Side-chain substitutions in a minibinder to a BlaI/MecI/CopY family regulator

The target was a BlaI/MecI/CopY family transcriptional regulator from a Dehalococcoidia bacterium.

Target sequence: MVARTKNPLQPLGELESAILDALWDAGDLATPEVHERVGVPRGLSYTTTLTVLQRLAAKGLAARRGGGRSHIYSAAMTREEYAGKRAGSLAAALVELGTSGVSAFIAEAGRLDPDMVKQLRAQLRSRR

Starting minibinder: SLELFAKAFARAIAERLDEKSREKFMRHLREYADMAKTATQAIFFTVLALLRAHEEKEEEEKQ

Predicted structure:
């Protein structure tokens, strides 16, 4: 059964994440500069880079400005602000799940990666 | 980065809990603070601190 989450932000694709990182690192970038930094190394067309930039702008994650011959993009929020929005969505979901839901989450994580959970529990027992 | 997420996550959980649950959560989280060597471990320990806070609250309600 597939359930819809209450997370208001959908996960970003790899290319979207890479472009947003480039905007955070550089501040403002024109479309060709984004393409040179992110699209070209990935073997992507200029049109693909532009489409993803426009999608980020439609999602409110990039801001487009400037008139004339080319658009300048910047991240619409800081790295910290974006991390906070993502973290807040997950936190809200987990708090709402209560003990049984959080316990089920941890149990499933342990099923998928038993060694990780075993190592972390051993660290908890040693305390300090 | 994952470190920024981990810090925001712990704060976001704490802010959504009532005062008694937040006190329990923060106590458990402080116990784990020195154990986390990676951001992934910090996120996992934060979820464990939430679980322990919920369990402790339920135990108190059954007394």
């Amino acid at each position: 059964m597939v359930a819809r989450t209450k997370n208001p932000l959908q996960p970003l694709g790899e290319l979207e994440s890479a472009i947003l990182d480039a905007l955070w690192d550089a501040g403002d970038l024109a479309t060709p500069e984004v393409h040179e930094r992110v699209g070209v190394p990935r073997g992507l067309s200029y049109t693909t880079t532009l489409t993803v930039l426009q999608r980020l702008a439609a999602k409110g994650l990039a801001a487009r400005r400037g008139g004339g011959r080319s658009h300048i993009y910047s991240a619409a929020m800081t790295r910290e602000e974006y991390a906070g929005k993502r973290a807040g969505s997950l936190a809200a979901a987990l708090v709402e799940l209560g003990t049984s839901g959080v316990s089920a989450f941890i149990a499933e994580a342990g099923r998928l990666d038993p060694d990780m959970v075993k190592q972390l529990r051993a660290q908890l027992r040693s305390r300090r | 980065s994952l470190e920024l997420f981990a810090k925001a996550f712990a704060r976001a959980i704490a802010e959504r809990l009532d005062e008694k649950s937040r006190e329990k959560f923060m106590r458990h989280l402080r116990e784990y603070a020195d154990m986390a060597k990676t951001a992934t471990q910090a996120i996992f320990f934060t979820v464990l601190a939430l679980l322990r806070a919920h369990e402790e609250k339920e135990e108190e309600e059954k007394q």

All structures and outcomes described here were predicted by computation, and none was tested experimentally.

The first design combined Phe9Met and Lys37Ala, which were predicted to make it bind worse than its parent, the starting minibinder. Phe9, on the binder's first helix, had rested against target Leu90, Ala91 and Leu94, while Lys37, in a loop, had only grazed target Gln123. The variant could not be placed reliably, so the loss could not be traced to either substitution.

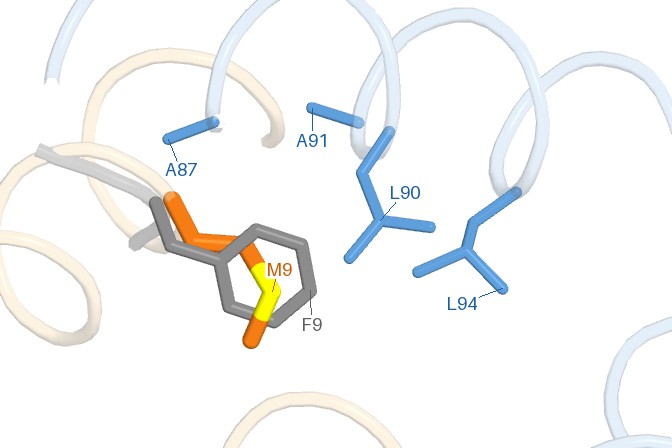
Phe9Met near target Ala87, Leu90, Ala91 and Leu94, with the old side chain gray, the new one orange and target residues blue. In every panel, a dashed line is a polar contact in that particular model; the discussion ignores those that don't recur across predictions.

With Leu50Met, predicted affinity fell relative to the parent. Leu50, on the binder's third helix, had packed against target Leu94 and Val95. The new binding geometry was uncertain, but a compact, branched side chain may have suited this aliphatic patch better than flexible methionine. The parent was kept.

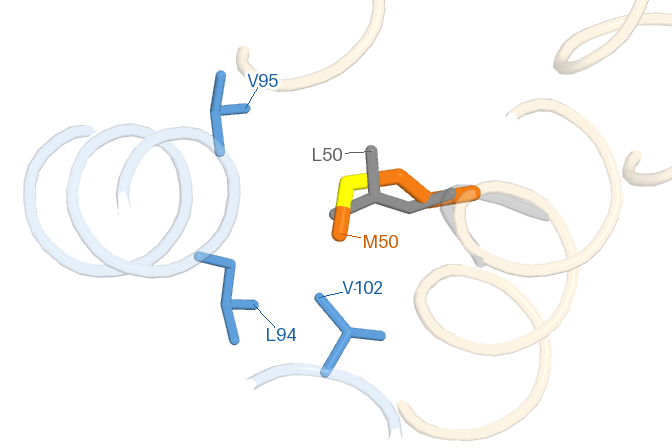
Leu50Met near target Leu94, Val95 and Val102.

Phe44Met was expected to leave the complex about as stable as before. On the third helix, the ring had met target Ile106 and Leu120. Methionine kept Leu120 and exchanged Ile106 for Ala109 and Met116, which binder Thr40 now also reached. One set of nonpolar contacts apparently compensated for another, and the parent stayed.

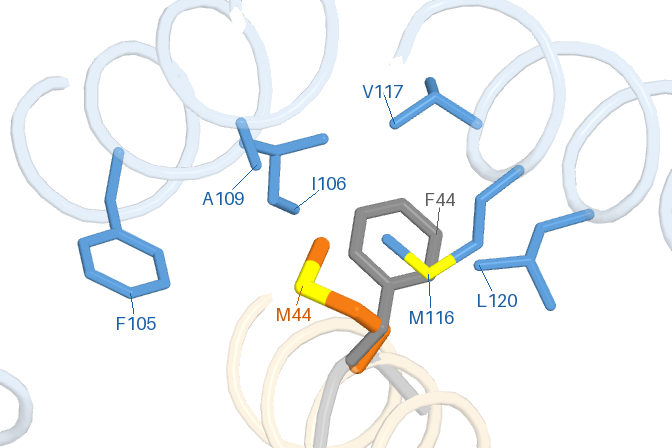
Phe44Met among target Phe105, Ile106, Ala109, Met116, Val117 and Leu120.

On adopting His54Leu, the binder was predicted to hold the target more tightly. Both side chains lay on target Gly98 and Thr99 from the third helix. Leucine may have covered the exposed glycine backbone and threonine methyl group without the cost of burying a polar imidazole. Although binder Tyr32 lost contact with target Leu124, and binder Leu50 with target Val95, this design became the parent.

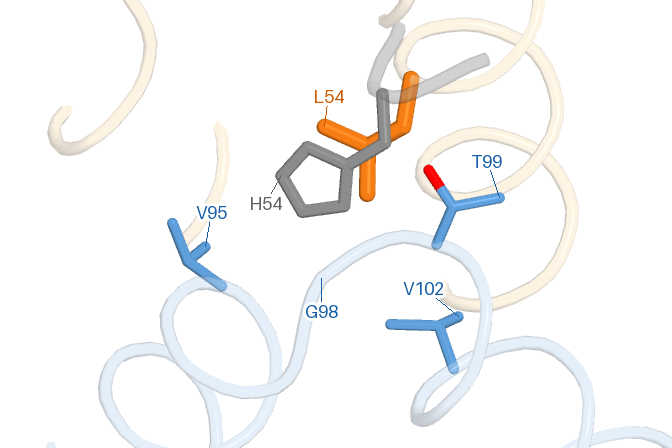
His54Leu near target Val95, Gly98, Thr99 and Val102.

Phe5Thr and Arg16Lys, both on the first helix, together made for poorer predicted binding. Phe5 had covered target Arg86, Ala87 and Leu90, whereas the small threonine only brushed Ala83 and Ala87. Arg16 had lain along target Gly88, Ala91 and Ala92, and lysine shifted to Ala92 and Val95. Binder Leu4 also left target Arg79. Reduced surface coverage was a plausible cause, though the substitutions could not be judged separately. Neither was kept.

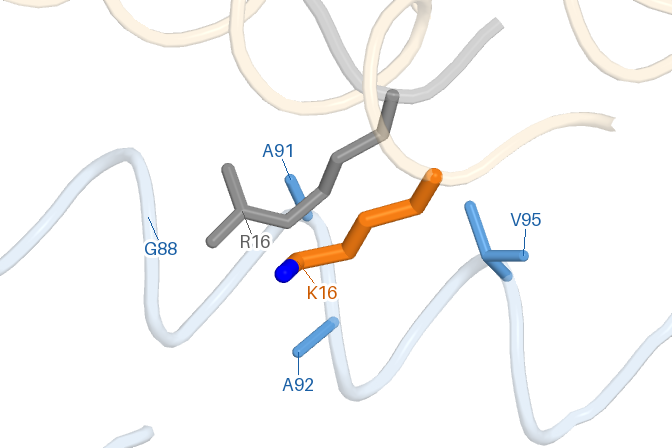
Arg16Lys near target Gly88, Ala91, Ala92 and Val95.

In the case of Arg27Lys, computed affinity was neither raised nor lowered appreciably. This position on the binder's second helix had no lasting contact with the target in either form, and the positive charge was conserved. Binder Tyr32 regained target Leu124 without evident benefit, and the parent remained.

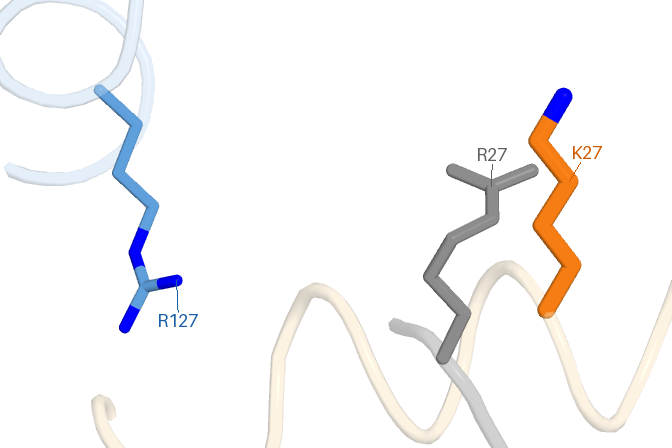
Arg27Lys with target Arg127.

Arg27Ser was expected to leave the strength of the complex essentially unchanged. Serine made no persistent target contact either, and binder Tyr32 again met target Leu124. Since both length and charge could be removed, position 27 seemed to contribute little to recognition. The parent was retained.

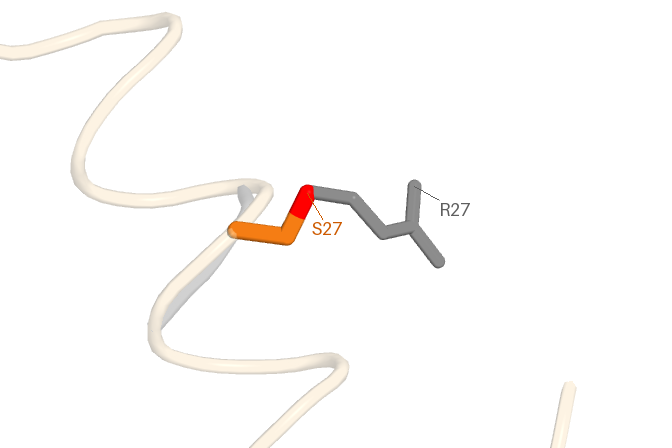
Arg27Ser, with the old binder laid onto the new pose and no target residue close enough to draw.

Given Phe9Asn, the binder was predicted to grip the target more weakly. Where the ring had packed against target Leu90, Ala91 and Leu94, asparagine made only glancing contact with Ala87, Leu90 and Ala91. A short polar amide probably covered too little of this nonpolar surface, whose side chains offered no hydrogen bonds in place of those with water. It was not carried forward.

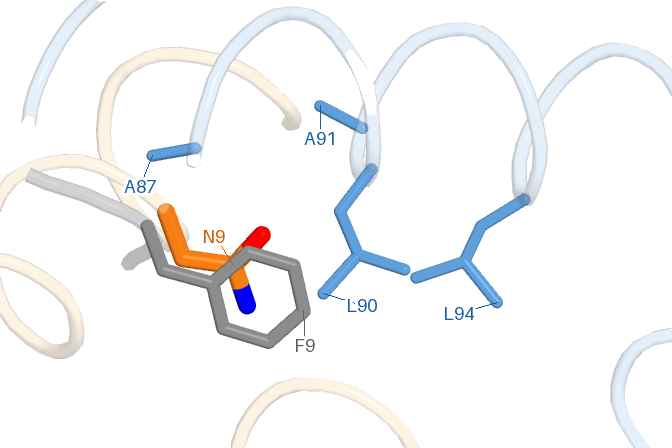
Phe9Asn near target Ala87, Leu90, Ala91 and Leu94.

Phe9Arg with Leu51Ile made the design bind far worse in the prediction. Phe9 had occupied the patch around target Leu90, and Leu51, on the third helix, had contacted target Thr99, Val102, Ser103 and Ile106. No dependable arrangement of the complex emerged. A charge against nonpolar residues, or branching close to the helical backbone, could each have been costly. Both were discarded.

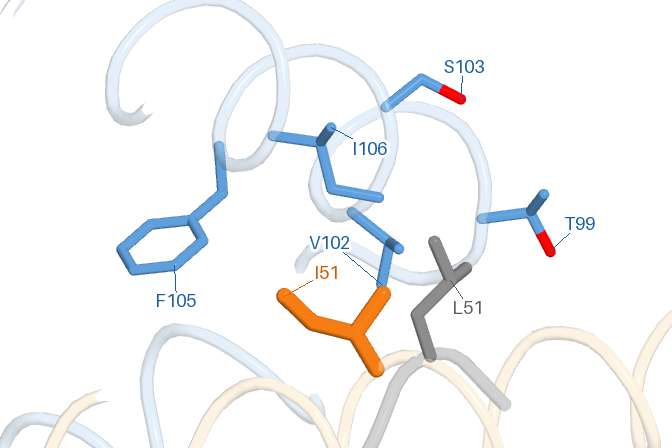
Leu51Ile near target Thr99, Val102, Ser103, Phe105 and Ile106.

For Phe9Leu together with Thr40Arg, predicted affinity rose above that of the parent. Leu9 kept target Leu90 and Ala91 and traded Leu94 for Ala87, so a nonpolar contact survived without the ring. On the third helix, Thr40 had made no stable target contact, whereas arginine just reached target Asp113 and Met116, bringing a positive charge near a carboxylate. Either substitution could have supplied the gain, and both entered the new parent.

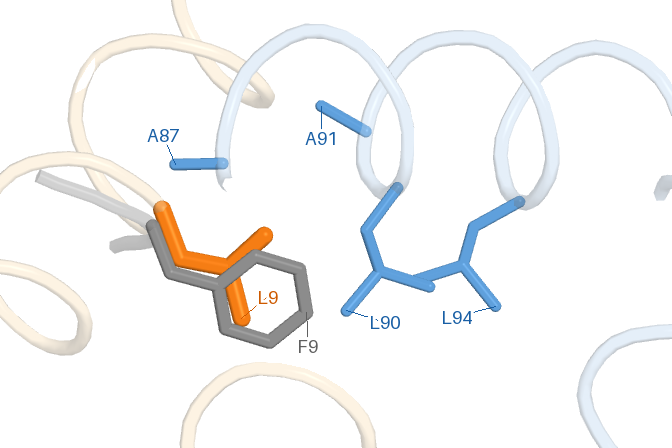
Phe9Leu near target Ala87, Leu90, Ala91 and Leu94.

Phe45Leu was expected to strengthen the complex. This third-helix position touched target Leu120 both before and after, but its neighbors changed. Binder Arg40 formed a salt bridge with target Asp113, and binder Phe44 reached target Val117. Binder Gln41 gave up a hydrogen bond to target Gln119 and settled against Leu120. The smaller side chain may have let this part of the helix seat more closely. The design became the parent.

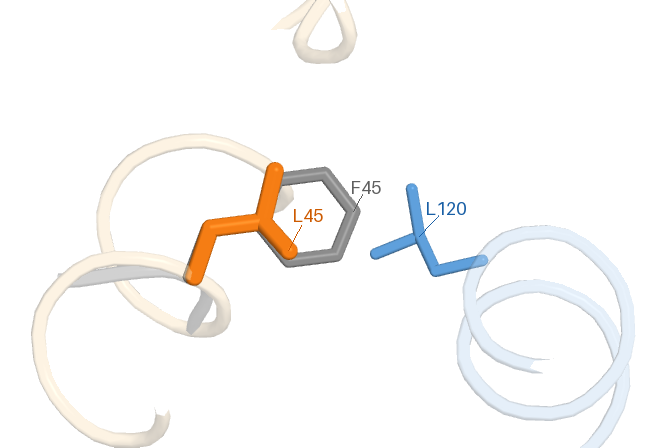
Phe45Leu beside target Leu120.

With Ala8Ile and Ile13Ala in place, the modelled hold on the target was weaker. The pair moved bulk along the first helix. Ile8 packed on target Ala83, Gly84 and Ala87, which alanine had only skimmed, while Ala13 replaced firm contact with target Ala91 by light touches on Ala91 and Val95. Binder Leu4 moved from target Arg79 to Ala83, and binder Leu9 and Leu50 gained contacts. The added packing may not have repaid the loss at position 13, or Ile8 may itself have displaced the helix. The parent stood.

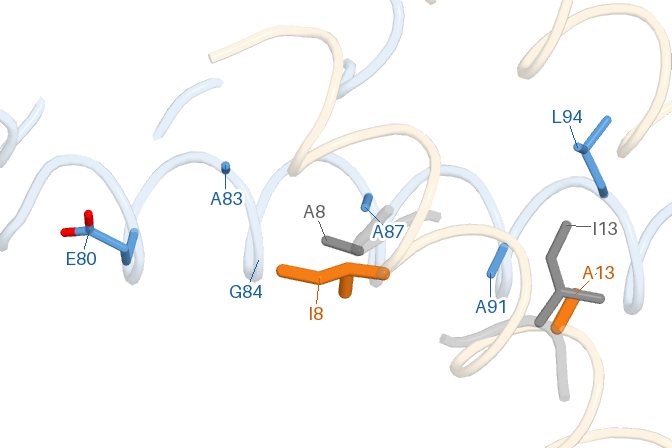
Ala8Ile and Ile13Ala near target Glu80, Ala83, Gly84, Ala87, Ala91 and Leu94.

Ile13Tyr and Arg16Asn together were predicted to make binding much poorer. In the parent, Ile13 sat on target Ala91, while Arg16 lay over target Gly88, Ala91 and Ala92 and hydrogen-bonded to the Gly88 backbone. The variant had no reliable placement. Tyrosine might have crowded the closely apposed helices, and asparagine was probably too short to replace arginine, but their effects were not separated. Neither was retained.

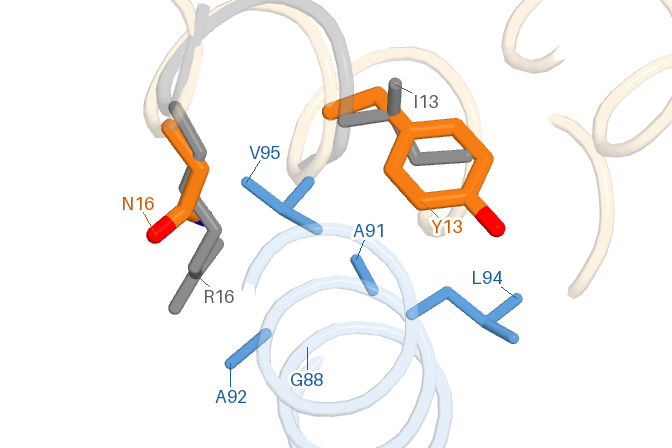
Ile13Tyr and Arg16Asn near target Gly88, Ala91, Ala92, Leu94 and Val95.

For Leu51Met combined with Leu54Glu, computed affinity dropped sharply. Met51 kept target Val102 and Ser103 and added Ile106. Glu54 remained on target Gly98 and Thr99 and gained a hydrogen bond to the Thr99 backbone. Elsewhere, binder Gln41 recovered its bond to target Gln119, and binder Leu50 lost target Val102. These contacts hardly explained so large a fall. The cost of removing water from a carboxylate would fit the earlier preference for leucine over histidine at position 54, although Met51 could also have contributed. The parent was kept.

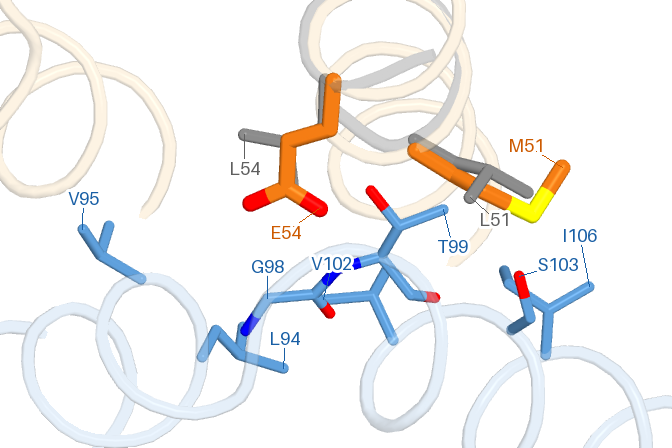
Leu51Met and Leu54Glu near target Leu94, Val95, Gly98, Thr99, Val102, Ser103 and Ile106.

Leu2Glu was expected to have little effect on the complex. At the start of the first helix, neither side chain engaged the target consistently, so the new charge probably stayed in water. Binder Leu9 picked up target Ala87 to no clear advantage, and the parent was unchanged.

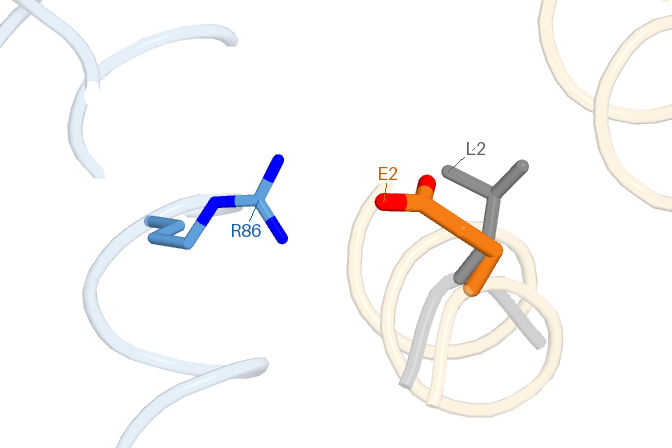
Leu2Glu with target Arg86.

Carrying Ala12Ser and Phe44Met, the binder was predicted to hold the target about equally tightly. On the first helix, Ser12 lightly touched target Ala87, Gly88 and Ala91, as alanine had, and also Gly84. Met44 retained target Ile106, Ala109, Met116 and Leu120 but lost Val117. Hydrogen bonds appeared from the binder's Met35 backbone to target Gln123 and from binder Gln41 to target Gln119, and binder Leu51 reached target Ile106. The result agreed with the earlier tolerance of methionine at position 44, and the parent remained.

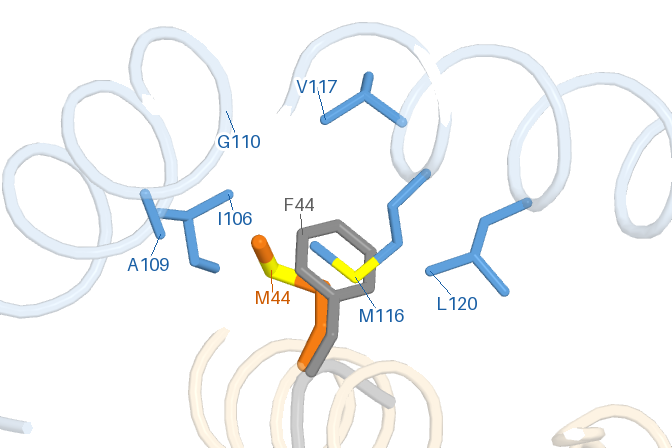
Phe44Met among target Ile106, Ala109, Gly110, Met116, Val117 and Leu120.

Phe5Tyr made the design a worse binder in the prediction. The ring still lay on target Arg86 and Ala87 but no longer on Leu90. Binder Leu9 gained target Ala87, and binder Gln41 bonded to target Gln119, without offsetting the loss. The added hydroxyl may have been poorly accommodated at this largely nonpolar site. Phenylalanine was kept.

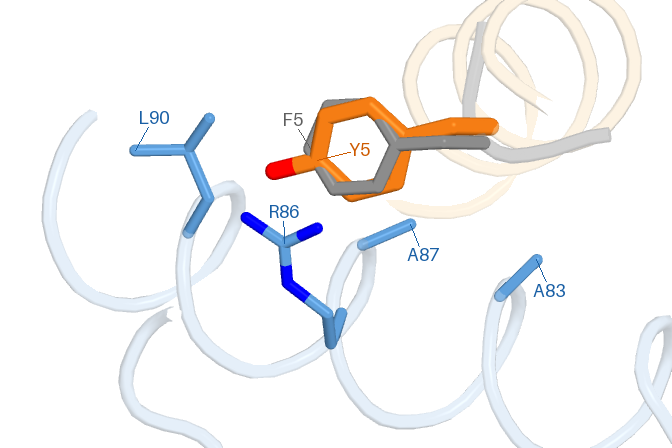
Phe5Tyr near target Ala83, Arg86, Ala87 and Leu90.

When Phe5Tyr was paired with Leu17Trp, predicted affinity fell far below that of the parent. Here Tyr5 kept target Arg86, Ala87 and Leu90, so tyrosine did not necessarily break the Leu90 contact. In the loop after the first helix, Leu17 had packed against target Val95, which tryptophan scarcely reached. Binder Arg16 lost its packing on target Gly88, while binder Ala8 gained target Ala83 and binder Gln41 bonded to target Gln119. The larger fall than with Phe5Tyr alone suggested that the bulky indole did further harm. Neither substitution was kept.

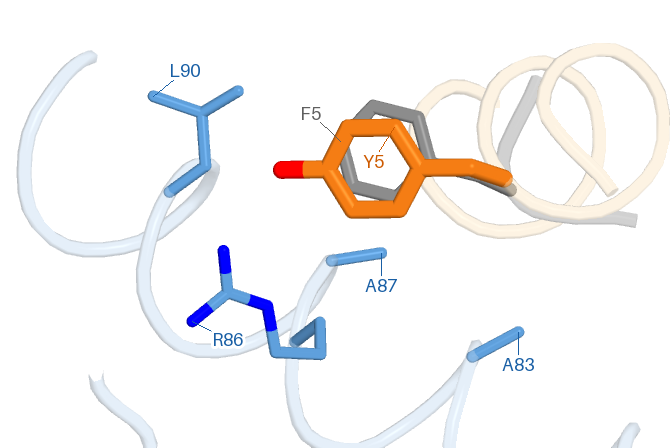
Phe5Tyr near target Ala83, Arg86, Ala87 and Leu90.

The best design carried Phe9Leu, Thr40Arg, Phe45Leu and His54Leu. It was predicted to bind far better than the starting minibinder, with a confidently modelled interface.

Its sequence was: SLELFAKALARAIAERLDEKSREKFMRHLREYADMAKTARQAIFLTVLALLRALEEKEEEEKQ

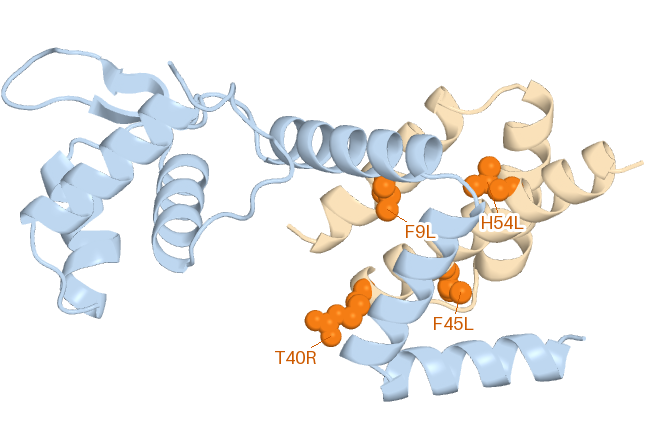
The whole final complex, with the target pale blue, the binder pale orange and side chains that differ from the start as orange spheres.

The predictions favored a largely nonpolar interface carried by the binder's first and third helices. Along target residues 86 to 95, the preferred set was phenylalanine at binder position 5, leucine at 9, isoleucine at 13, arginine at 16 to reach the Gly88 backbone, and leucine at 17. On the third helix, they favored leucines at 50, 51 and 54 against target Leu94, Val102, Ser103, Gly98 and Thr99. Position 44 accepted phenylalanine or methionine near target Ile106, Met116 and Leu120, with leucine preferred to phenylalanine beside it at 45. Polar contacts bordered this surface, joining binder Arg40 to target Asp113, binder Asp34 to target Arg127 and binder Glu58 to target Thr99, though none was tested alone. Binder positions 2 and 27 tolerated the changes tried.

The predictions disfavored tyrosine at binder position 5, asparagine at 9, methionine at 50 and, by comparison between designs, tryptophan at 17. Less certainly, because the substitutions came in pairs, they argued against charges at 9 and 54, a small residue at 5, and departures from Ile13, Arg16 or Leu51. Overall, they favored nonpolar side chains sized to fit the target's helices, with charge kept at the edge of the interface.